A binder for this site faces two kinds of chemistry at once. The target, an archaeal ArnR1-like winged helix-turn-helix domain-containing protein, presents a tryptophan among aliphatic side chains and, nearby, a polar stretch rich in arginine. Covering nonpolar surface is generally favorable, but covering charged groups takes away water that the binder must somehow replace.

The target sequence is: MSNQVFYLPEEAKSALILLSQMSRGERLKNIVKRLERSHRPWTCGKAEMTPEETIEWLVDRGLATMTKAGWVEITTEGRKLVQKIWIEVHKQKTT

The starting design, an 85-residue minibinder, is: SRLEEALNFAKKAIKIIDLKDPKDNLIIFKEVFEEIVNLPKLSLKEIKKYVRKKLKKTGKFSKDIIQEYTDALAFILYMFLVKLN

Backbone model:
């Protein structure tokens, strides 16, 4: 486990990044609406999970939480993961 | 230059998140970056205020789209200026 290769489905990456942009939690219905409207892979019809399934995937893995009322919020582990993504993006050189 | 590095980061981030209107949003990113780069480190909430103001001034976008673009651009600025550097 300590040297596990890091992997996120495209849906999970998109949803987690969206959650990280929010200053506080948000209603599941609003998150779903934004993902379907503006985010690959849902906008191009290539998603293997719905936005709802994607949020459940994140919750199951401790990257987000959801209350009984449908309030979704990224966790500290989720934020660390997003930061790793952006560190990789920052380190990449473009010619 | 630090501006060139920031714009390069923003271009990559915009592609990763598939943010619409990439040329418009890159212009807004640049303008806000130039205003805040020399300020003490700002919170994400404070950076959102600068971004939202610039987006509203364009007159091009609905309220919902302004919120979406503000969230994305402010986060990209915050990561570059505060968390990654």
């Amino acid at each position: 486990m300590s040297n596990q290769v890091f992997y996120l489905p495209e849906e999970a990456k998109s949803a987690l990044i969206l959650l990280s942009q929010m200053s506080r939690g948000e209603r599941l219905k609003n998150i779903v609406k934004r993902l379907e409207r503006s985010h690959r892979p849902w906008t191009c019809g290539k998603a293997e999970m719905t936005p709802e399934e994607t949020i459940e995937w994140l919750v199951d893995r401790g990257l987000a939480t959801m209350t009984k009322a449908g309030w979704v919020e990224i966790t500290t582990e989720g934020r660390k993961l997003v930061q790793k993504i952006w560190i990789e993006v920052h380190k990449q050189k473009t010619t | 230059s630090r501006l060139e590095e920031a714009l390069n980061f923003a271009k990559k981030a915009i592609k990763i998140i598939d943010l619409k209107d990439p040329k418009d949003n890159l212009i807004i990113f640049k303008e806000v970056f130039e205003e805040i780069v020399n300020l003490p480190k700002l919170s994400l909430k404070e950076i959102k205020k600068y971004v939202r103001k610039k987006l509203k001034k364009t007159g091009k976008f609905s309220k919902d789209i302004i919120q979406e673009y503000t969230d994305a651009l402010a986060f990209i600025l915050y990561m570059f200026l505060v968390k990654l550097n």

All structures and binding effects described here come from computation, not from measurement. Each variant is made from, and compared with, the parent sequence, meaning the best design up to that point.

## Variant 1: Phe9Tyr + Ala13Met + Met79Gln

For this binder, Phe9Tyr + Ala13Met + Met79Gln is predicted to hinder binding. All three original residues touch target Trp86. In binder helix 1, Phe9 also meets target Val89 and His90, while in helix 4, Met79 also meets target Gln83. The variant cannot be placed reliably on the target. Added polarity and bulk around the tryptophan may be responsible, but the three effects cannot be separated here.

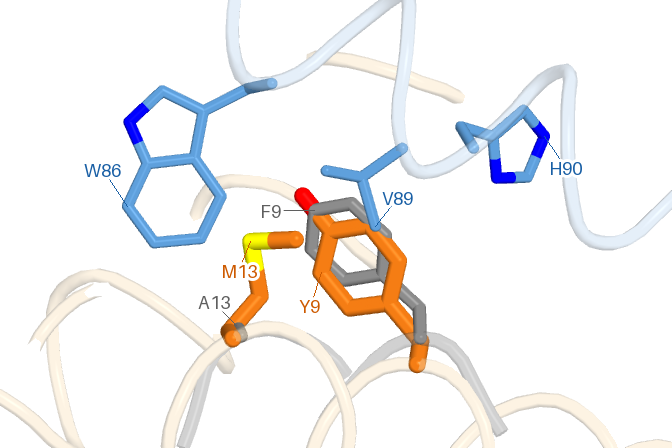
Phe9Tyr and Ala13Met beside target Trp86, Val89 and His90, with old side chains gray, new ones orange and target residues blue. The close-ups each come from a single predicted structure, whose polar contacts are dashed; the text counts only contacts that most of the models share.

## Variant 2: Ala13Met

The Ala13Met variant is assessed here on its own, and its predicted binding is weaker than that of the parent sequence. The methyl group of binder Ala13 rests against target Trp86; with methionine, no dependable arrangement of the complex emerges. A reasonable inference is that helix 1 passes too close to the indole ring to admit a long side chain.

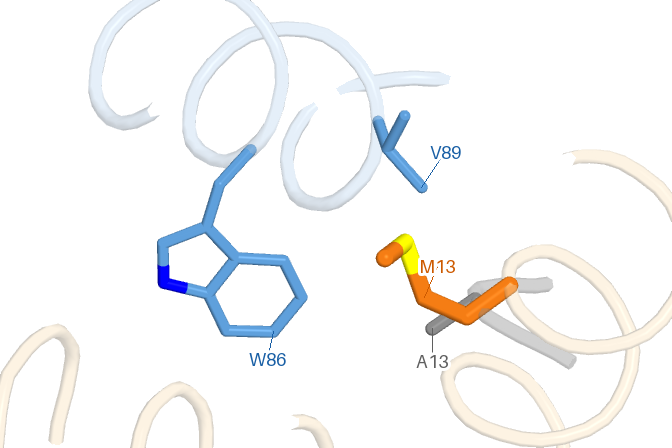
Ala13Met shown with target Trp86 and Val89.

## Variant 3: Phe75Trp

With Phe75Trp in place, the target is expected to be engaged worse than by the parent sequence. Phe75, in binder helix 4, lies against target Ser20, Gln21, Val82 and Trp86, where polar and nonpolar surfaces meet. The variant's position on the target is uncertain, so its contacts are unknown. The larger, rigid ring system may be hard to fit at this junction.

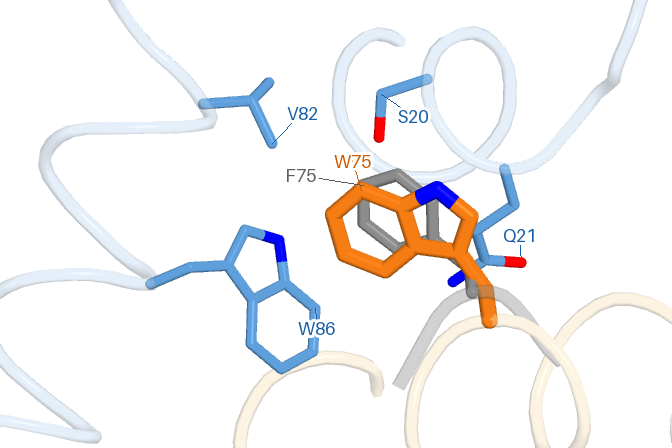
Phe75Trp among target Ser20, Gln21, Val82 and Trp86.

## Variant 4: Phe75Met

For this binder, Phe75Met helps predicted binding. Met75 keeps the contacts with target Gln21 and Trp86 but gives up those with Ser20 and Val82. Elsewhere, binder Glu68 loses its salt bridge to target Arg37. These losses do not explain an improvement, though a slender, flexible chain may settle into the junction more easily than a ring. Phe75Met is carried forward.

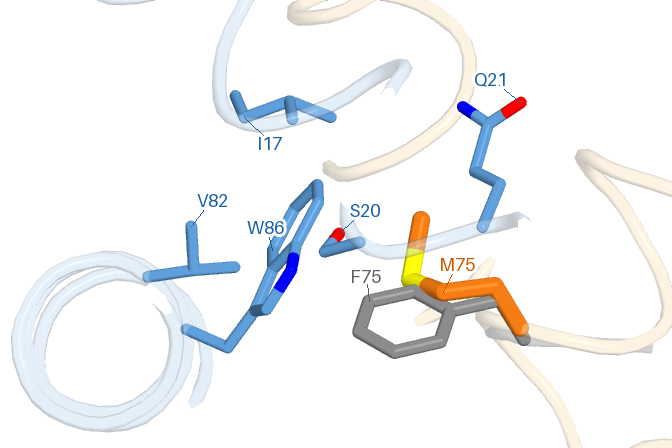
Phe75Met among target Ile17, Ser20, Gln21, Val82 and Trp86.

## Variant 5: Ala13Met with Met75 present

Ala13Met is assessed again, now alongside Met75, and its computed binding is far weaker than that of the parent sequence. Binder Ala13 still touches target Trp86 in the parent, and replacing it again leaves the complex poorly defined. Removing the ring at position 75 apparently makes no room for methionine at 13.

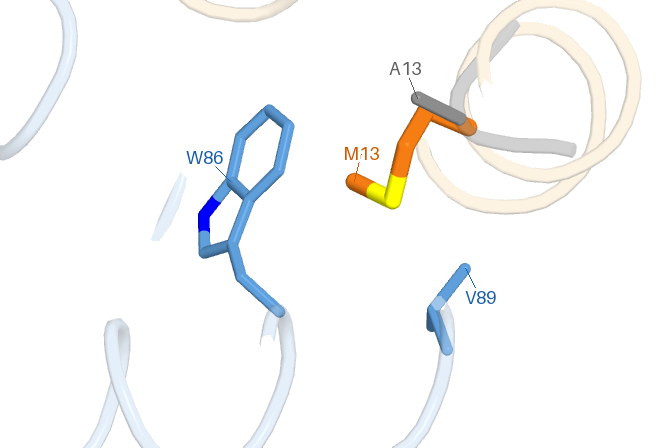
Ala13Met in the Met75 background, beside target Trp86 and Val89.

## Variant 6: Ala13Pro

With Ala13Pro in place, modelled engagement of the target is far worse than for the parent sequence. The alanine that meets target Trp86 is gone, and no trustworthy binding geometry is found. Proline is compact, but it lacks a backbone amide hydrogen and tends to kink a helix. It probably distorts helix 1 just where that helix meets the target.

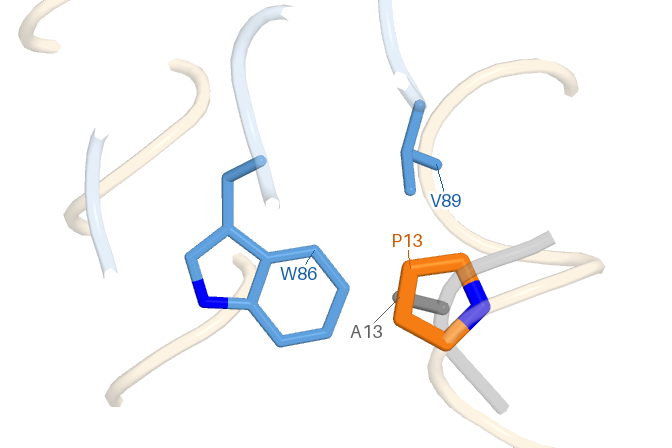
Ala13Pro laid onto the parent's pose, with target Trp86 and Val89.

## Variant 7: Glu68Asp

For this binder, Glu68Asp is predicted to help binding greatly. In the parent, Glu68 of helix 4 makes only a hydrogen bond to target Ser38. Aspartate keeps that bond, fits against target Arg34 and Ser38, and forms salt bridges with both Arg34 and Arg37. The charge is unchanged, so the likely cause is geometry: a chain shorter by one methylene holds the carboxylate within reach of both arginines.

Helix 1 adjusts too. Binder Lys12 gains contact with target Gln92, binder Ile16 trades target Trp86 for Ile85, and the backbone of binder Ile17 bonds to target Ser14. Hydrogen bonds from binder Lys12 to target Val89 and from the binder Lys15 backbone to target Arg40 are lost. Glu68Asp joins the parent sequence.

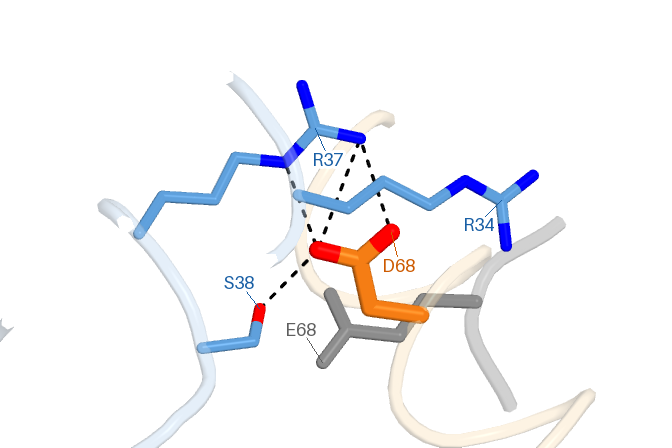
Glu68Asp with target Arg34, Arg37 and Ser38.

## Variant 8: Ile17His

The variant assessed here is Ile17His, and its predicted binding is far weaker than that of the parent sequence. Binder Ile17, in helix 1, touches the target's own Ile17, and its backbone hydrogen-bonds to target Ser14 and His39. Histidine preserves all of this and adds a hydrogen bond to target Gln21, while binder Ile16 gains contact with target Ile17. The contacts therefore do not explain the result. Removing water from the polar imidazole may cost more than the new bond returns.

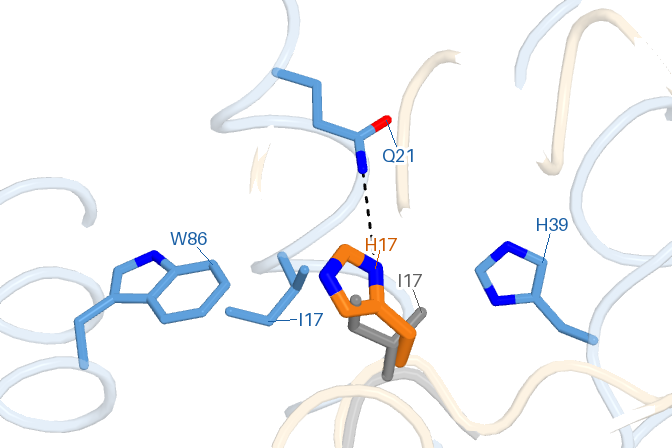
Binder Ile17His with target Ile17, Gln21, His39 and Trp86.

## Variant 9: Asn8Glu + Phe9Thr + Asp68Met

With Asn8Glu + Phe9Thr + Asp68Met in place, the target is predicted to be engaged far worse than by the parent sequence. In the parent, binder Asn8 hydrogen-bonds to target Thr94, Phe9 covers target Trp86, Val89 and His90, and Asp68 pairs with the two target arginines. The variant has no reliable docking position. Losing an aromatic ring from helix 1 and a carboxylate from helix 4 could harm both regions, but no single edit can be blamed.

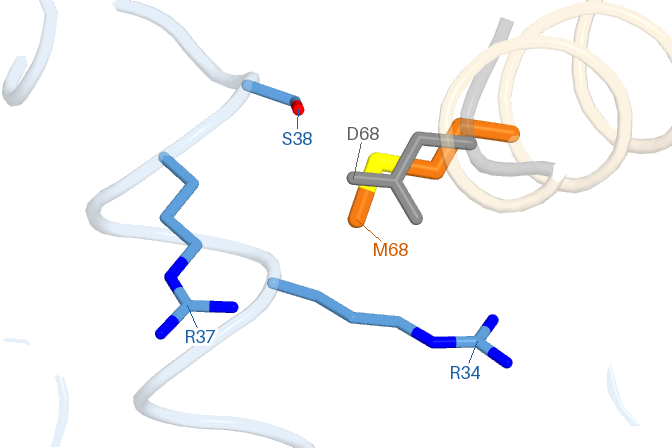
Asp68Met, one of the three edits, with target Arg34, Arg37 and Ser38.

## Variant 10: Asp71Gln

For this binder, Asp71Gln hinders computed binding. Asp71, one turn along helix 4 from Asp68, forms a salt bridge with target Arg34. Glutamine still reaches that arginine, but through a hydrogen bond from a neutral amide. Since the partner stays the same, the comparison suggests that the negative charge itself contributes.

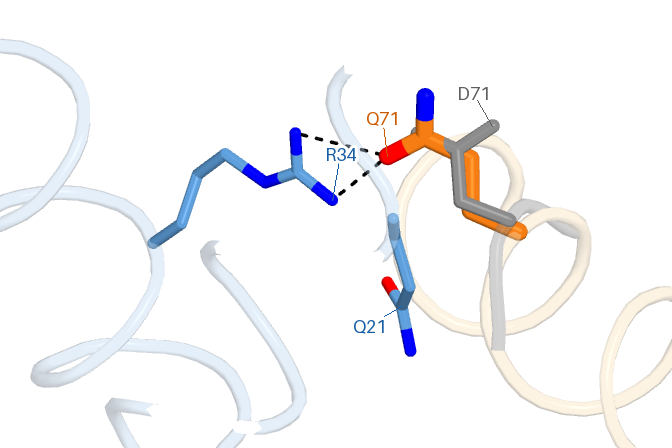
Asp71Gln with target Gln21 and Arg34.

## Variant 11: Met79Phe

Here the Met79Phe variant is assessed, and its modelled binding is on par with that of the parent sequence. Either side chain rests on target Trp86 from helix 4. Binder Ile17 gains contact with that tryptophan as binder Leu84 loses it, and binder Lys12 leaves target Gln92. The ring seems to redistribute nonpolar contact without net benefit, and Met79 stays.

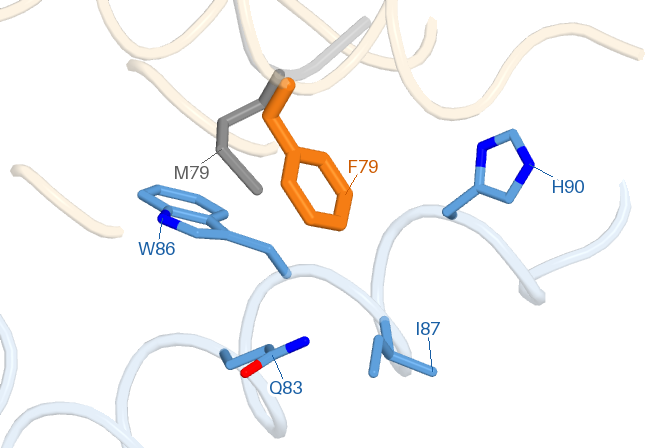
Met79Phe near target Gln83, Trp86, Ile87 and His90.

## Variant 12: Asp68Tyr

With Asp68Tyr in place, predicted engagement of the target is far worse than for the parent sequence. The edit removes the carboxylate that links helix 4 to target Arg34, Arg37 and Ser38, and the bound arrangement becomes uncertain. Tyrosine can hydrogen-bond, but it is neutral and much larger, so it probably cannot reproduce that network.

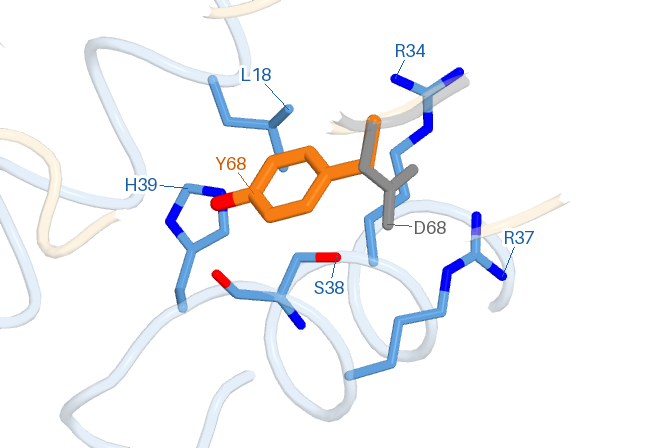
Asp68Tyr laid onto the parent's pose, with target Leu18, Arg34, Arg37, Ser38 and His39.

## Variant 13: Leu3Glu + Lys12Glu + Ile17Leu

For this binder, Leu3Glu + Lys12Glu + Ile17Leu is expected to hinder binding severely. All three lie in helix 1. Leu3 has no lasting contact with the target, Lys12 lies along target Val89 and Gln92, and binder Ile17 meets target Ser14, Ile17 and His39. The variant yields no credible complex to inspect. The charge reversal at 12, the altered branching at 17 or an effect of Glu3 on the binder's fold could each contribute.

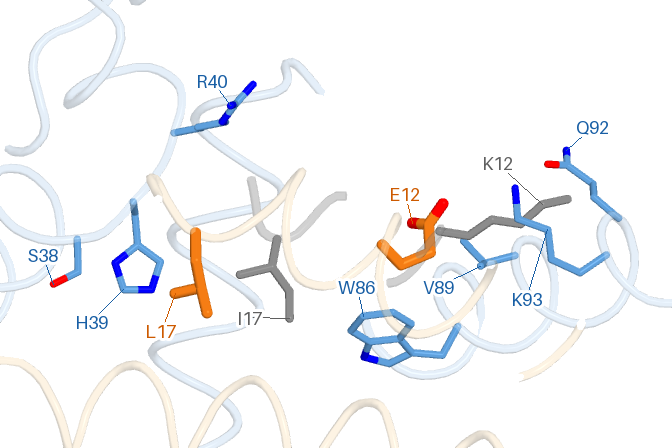
Lys12Glu and Ile17Leu with target Ser38, His39, Arg40, Trp86, Val89, Gln92 and Lys93.

## Variant 14: Leu84Ile

It is Leu84Ile that is assessed here, and its computed binding is far weaker than that of the parent sequence. Leu84, in the binder's C-terminal loop, touches target Trp86 and His90, and so does isoleucine. The contacts leave this large effect unexplained. Moving the branch nearer the backbone may alter the loop's shape or the closeness of the fit.

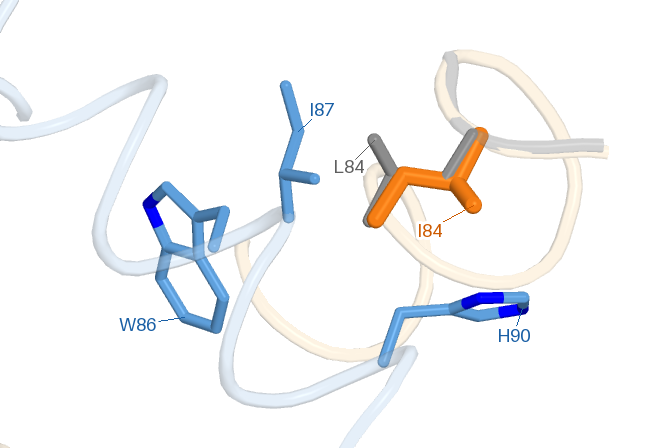
Leu84Ile beside target Trp86, Ile87 and His90.

## Variant 15: Asp68Leu

With Asp68Leu in place, the target is predicted to be engaged far worse than by the parent sequence. Leucine branches as aspartate does, but it can form neither the salt bridges to target Arg34 and Arg37 nor the hydrogen bond to Ser38. The binder no longer has a well-defined place on the target. Shape alone appears insufficient at this helix 4 position.

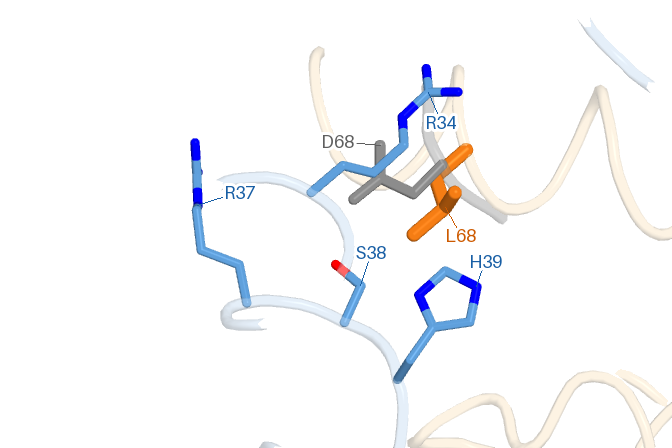
Asp68Leu with target Arg34, Arg37, Ser38 and His39.

## Variant 16: Lys12Leu + Asp18Gly + Asp64Glu

For this binder, Lys12Leu + Asp18Gly + Asp64Glu is predicted to help binding. In helix 1, Leu12 keeps lysine's contacts with target Val89 and Gln92 without carrying a charge. In the following loop, Gly18 retains the backbone-to-backbone hydrogen bond with target Arg40, loses contact with target Pro41, and removes a carboxylate that lies near target Glu10. In helix 4, Glu64 still touches target Arg37 but lacks aspartate's salt bridge. Binder Glu5 also gains contact with target Lys93 and Thr94, and binder Asn8 with target Lys93.

Relief of like-charge repulsion and a more nonpolar partner for target Val89 are both plausible causes, although no edit is isolated. All three are carried forward.

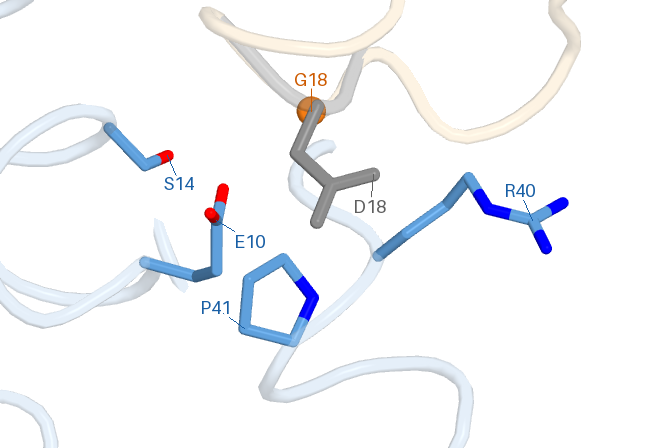
Asp18Gly, one of the three edits, with target Glu10, Ser14, Arg40 and Pro41.

## Variant 17: Phe80Tyr

The Phe80Tyr variant is assessed here, and its expected binding is on par with that of the parent sequence. Either ring leans from helix 4 onto target Lys93, and in the variant binder Asn85 gains a hydrogen bond to target His90. The added hydroxyl appears to be tolerated without adding much, so Phe80 remains.

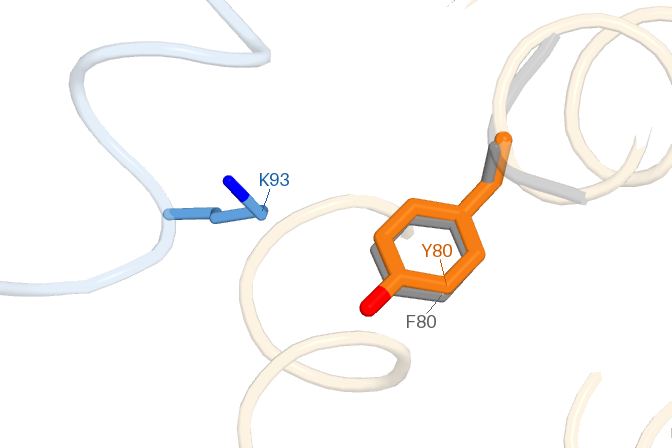
Phe80Tyr beside target Lys93.

## Variant 18: Met75Gln

With Met75Gln in place, the target is modelled as engaged about as well as by the parent sequence. In this parent, Met75 touches only target Trp86. Glutamine keeps that contact, lies against target Gln21, and hydrogen-bonds to both Ser20 and Gln21. Those bonds may just repay the cost of taking the amide out of water. Both residues are slender and flexible, which suggests that shape matters more than polarity here. Met75 is kept.

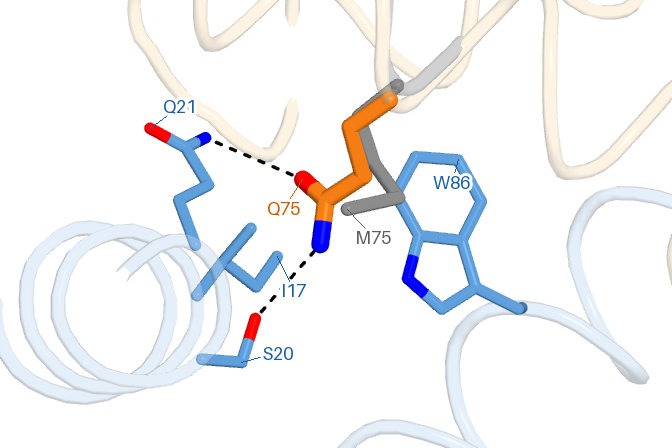
Met75Gln among target Ile17, Ser20, Gln21 and Trp86.

## Variant 19: Gln67Tyr

For this binder, Gln67Tyr is predicted to be roughly binding-neutral. Gln67, in helix 4, only grazes target Arg34, whereas tyrosine rests against it. Aromatic rings often pair well with arginine, but this arginine already has binder Asp68 and Asp71 as partners, and further contact may add little. Gln67 stays.

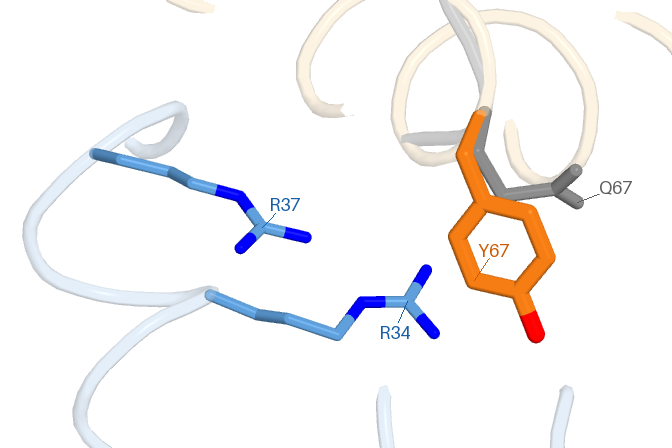
Gln67Tyr with target Arg34 and Arg37.

## The resulting design and the target's preferences

The best design overall carries Lys12Leu + Asp18Gly + Asp64Glu + Glu68Asp + Phe75Met. Its predicted binding is far stronger than that of the starting design, and its interface is modelled with confidence.

Its sequence is: SRLEEALNFAKLAIKIIGLKDPKDNLIIFKEVFEEIVNLPKLSLKEIKKYVRKKLKKTGKFSKEIIQDYTDALAMILYMFLVKLN

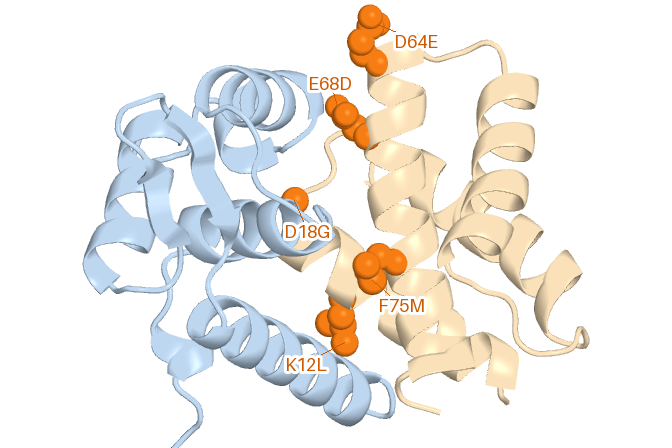
The whole final complex, with the target pale blue, the binder pale orange and the side chains that differ from the start as orange spheres.

Opposite target Arg34, Arg37 and Ser38, the predictions favor short acidic side chains on helix 4. Aspartate at binder position 68 does far better than glutamate, tyrosine or leucine, and aspartate at 71 is preferred to a neutral glutamine.

Around target Trp86, they favor a close nonpolar cover, supplied by binder Phe9, Ala13, Met75, Ile76, Met79 and Leu84. Position 13 calls for a small, helix-forming residue, so methionine and proline are best avoided. Position 75 prefers a flexible chain, methionine or glutamine, to an aromatic ring. Position 79 accepts methionine or phenylalanine, whereas 84 strongly prefers leucine to isoleucine.

Elsewhere, the predictions favor isoleucine over histidine at binder position 17, and Leu12, Gly18 and Glu64 as a set. Tyrosine at 67 or 80 is tolerated without predicted gain. Across this site, they reward well-placed charge and suitable side-chain shape more consistently than added contact.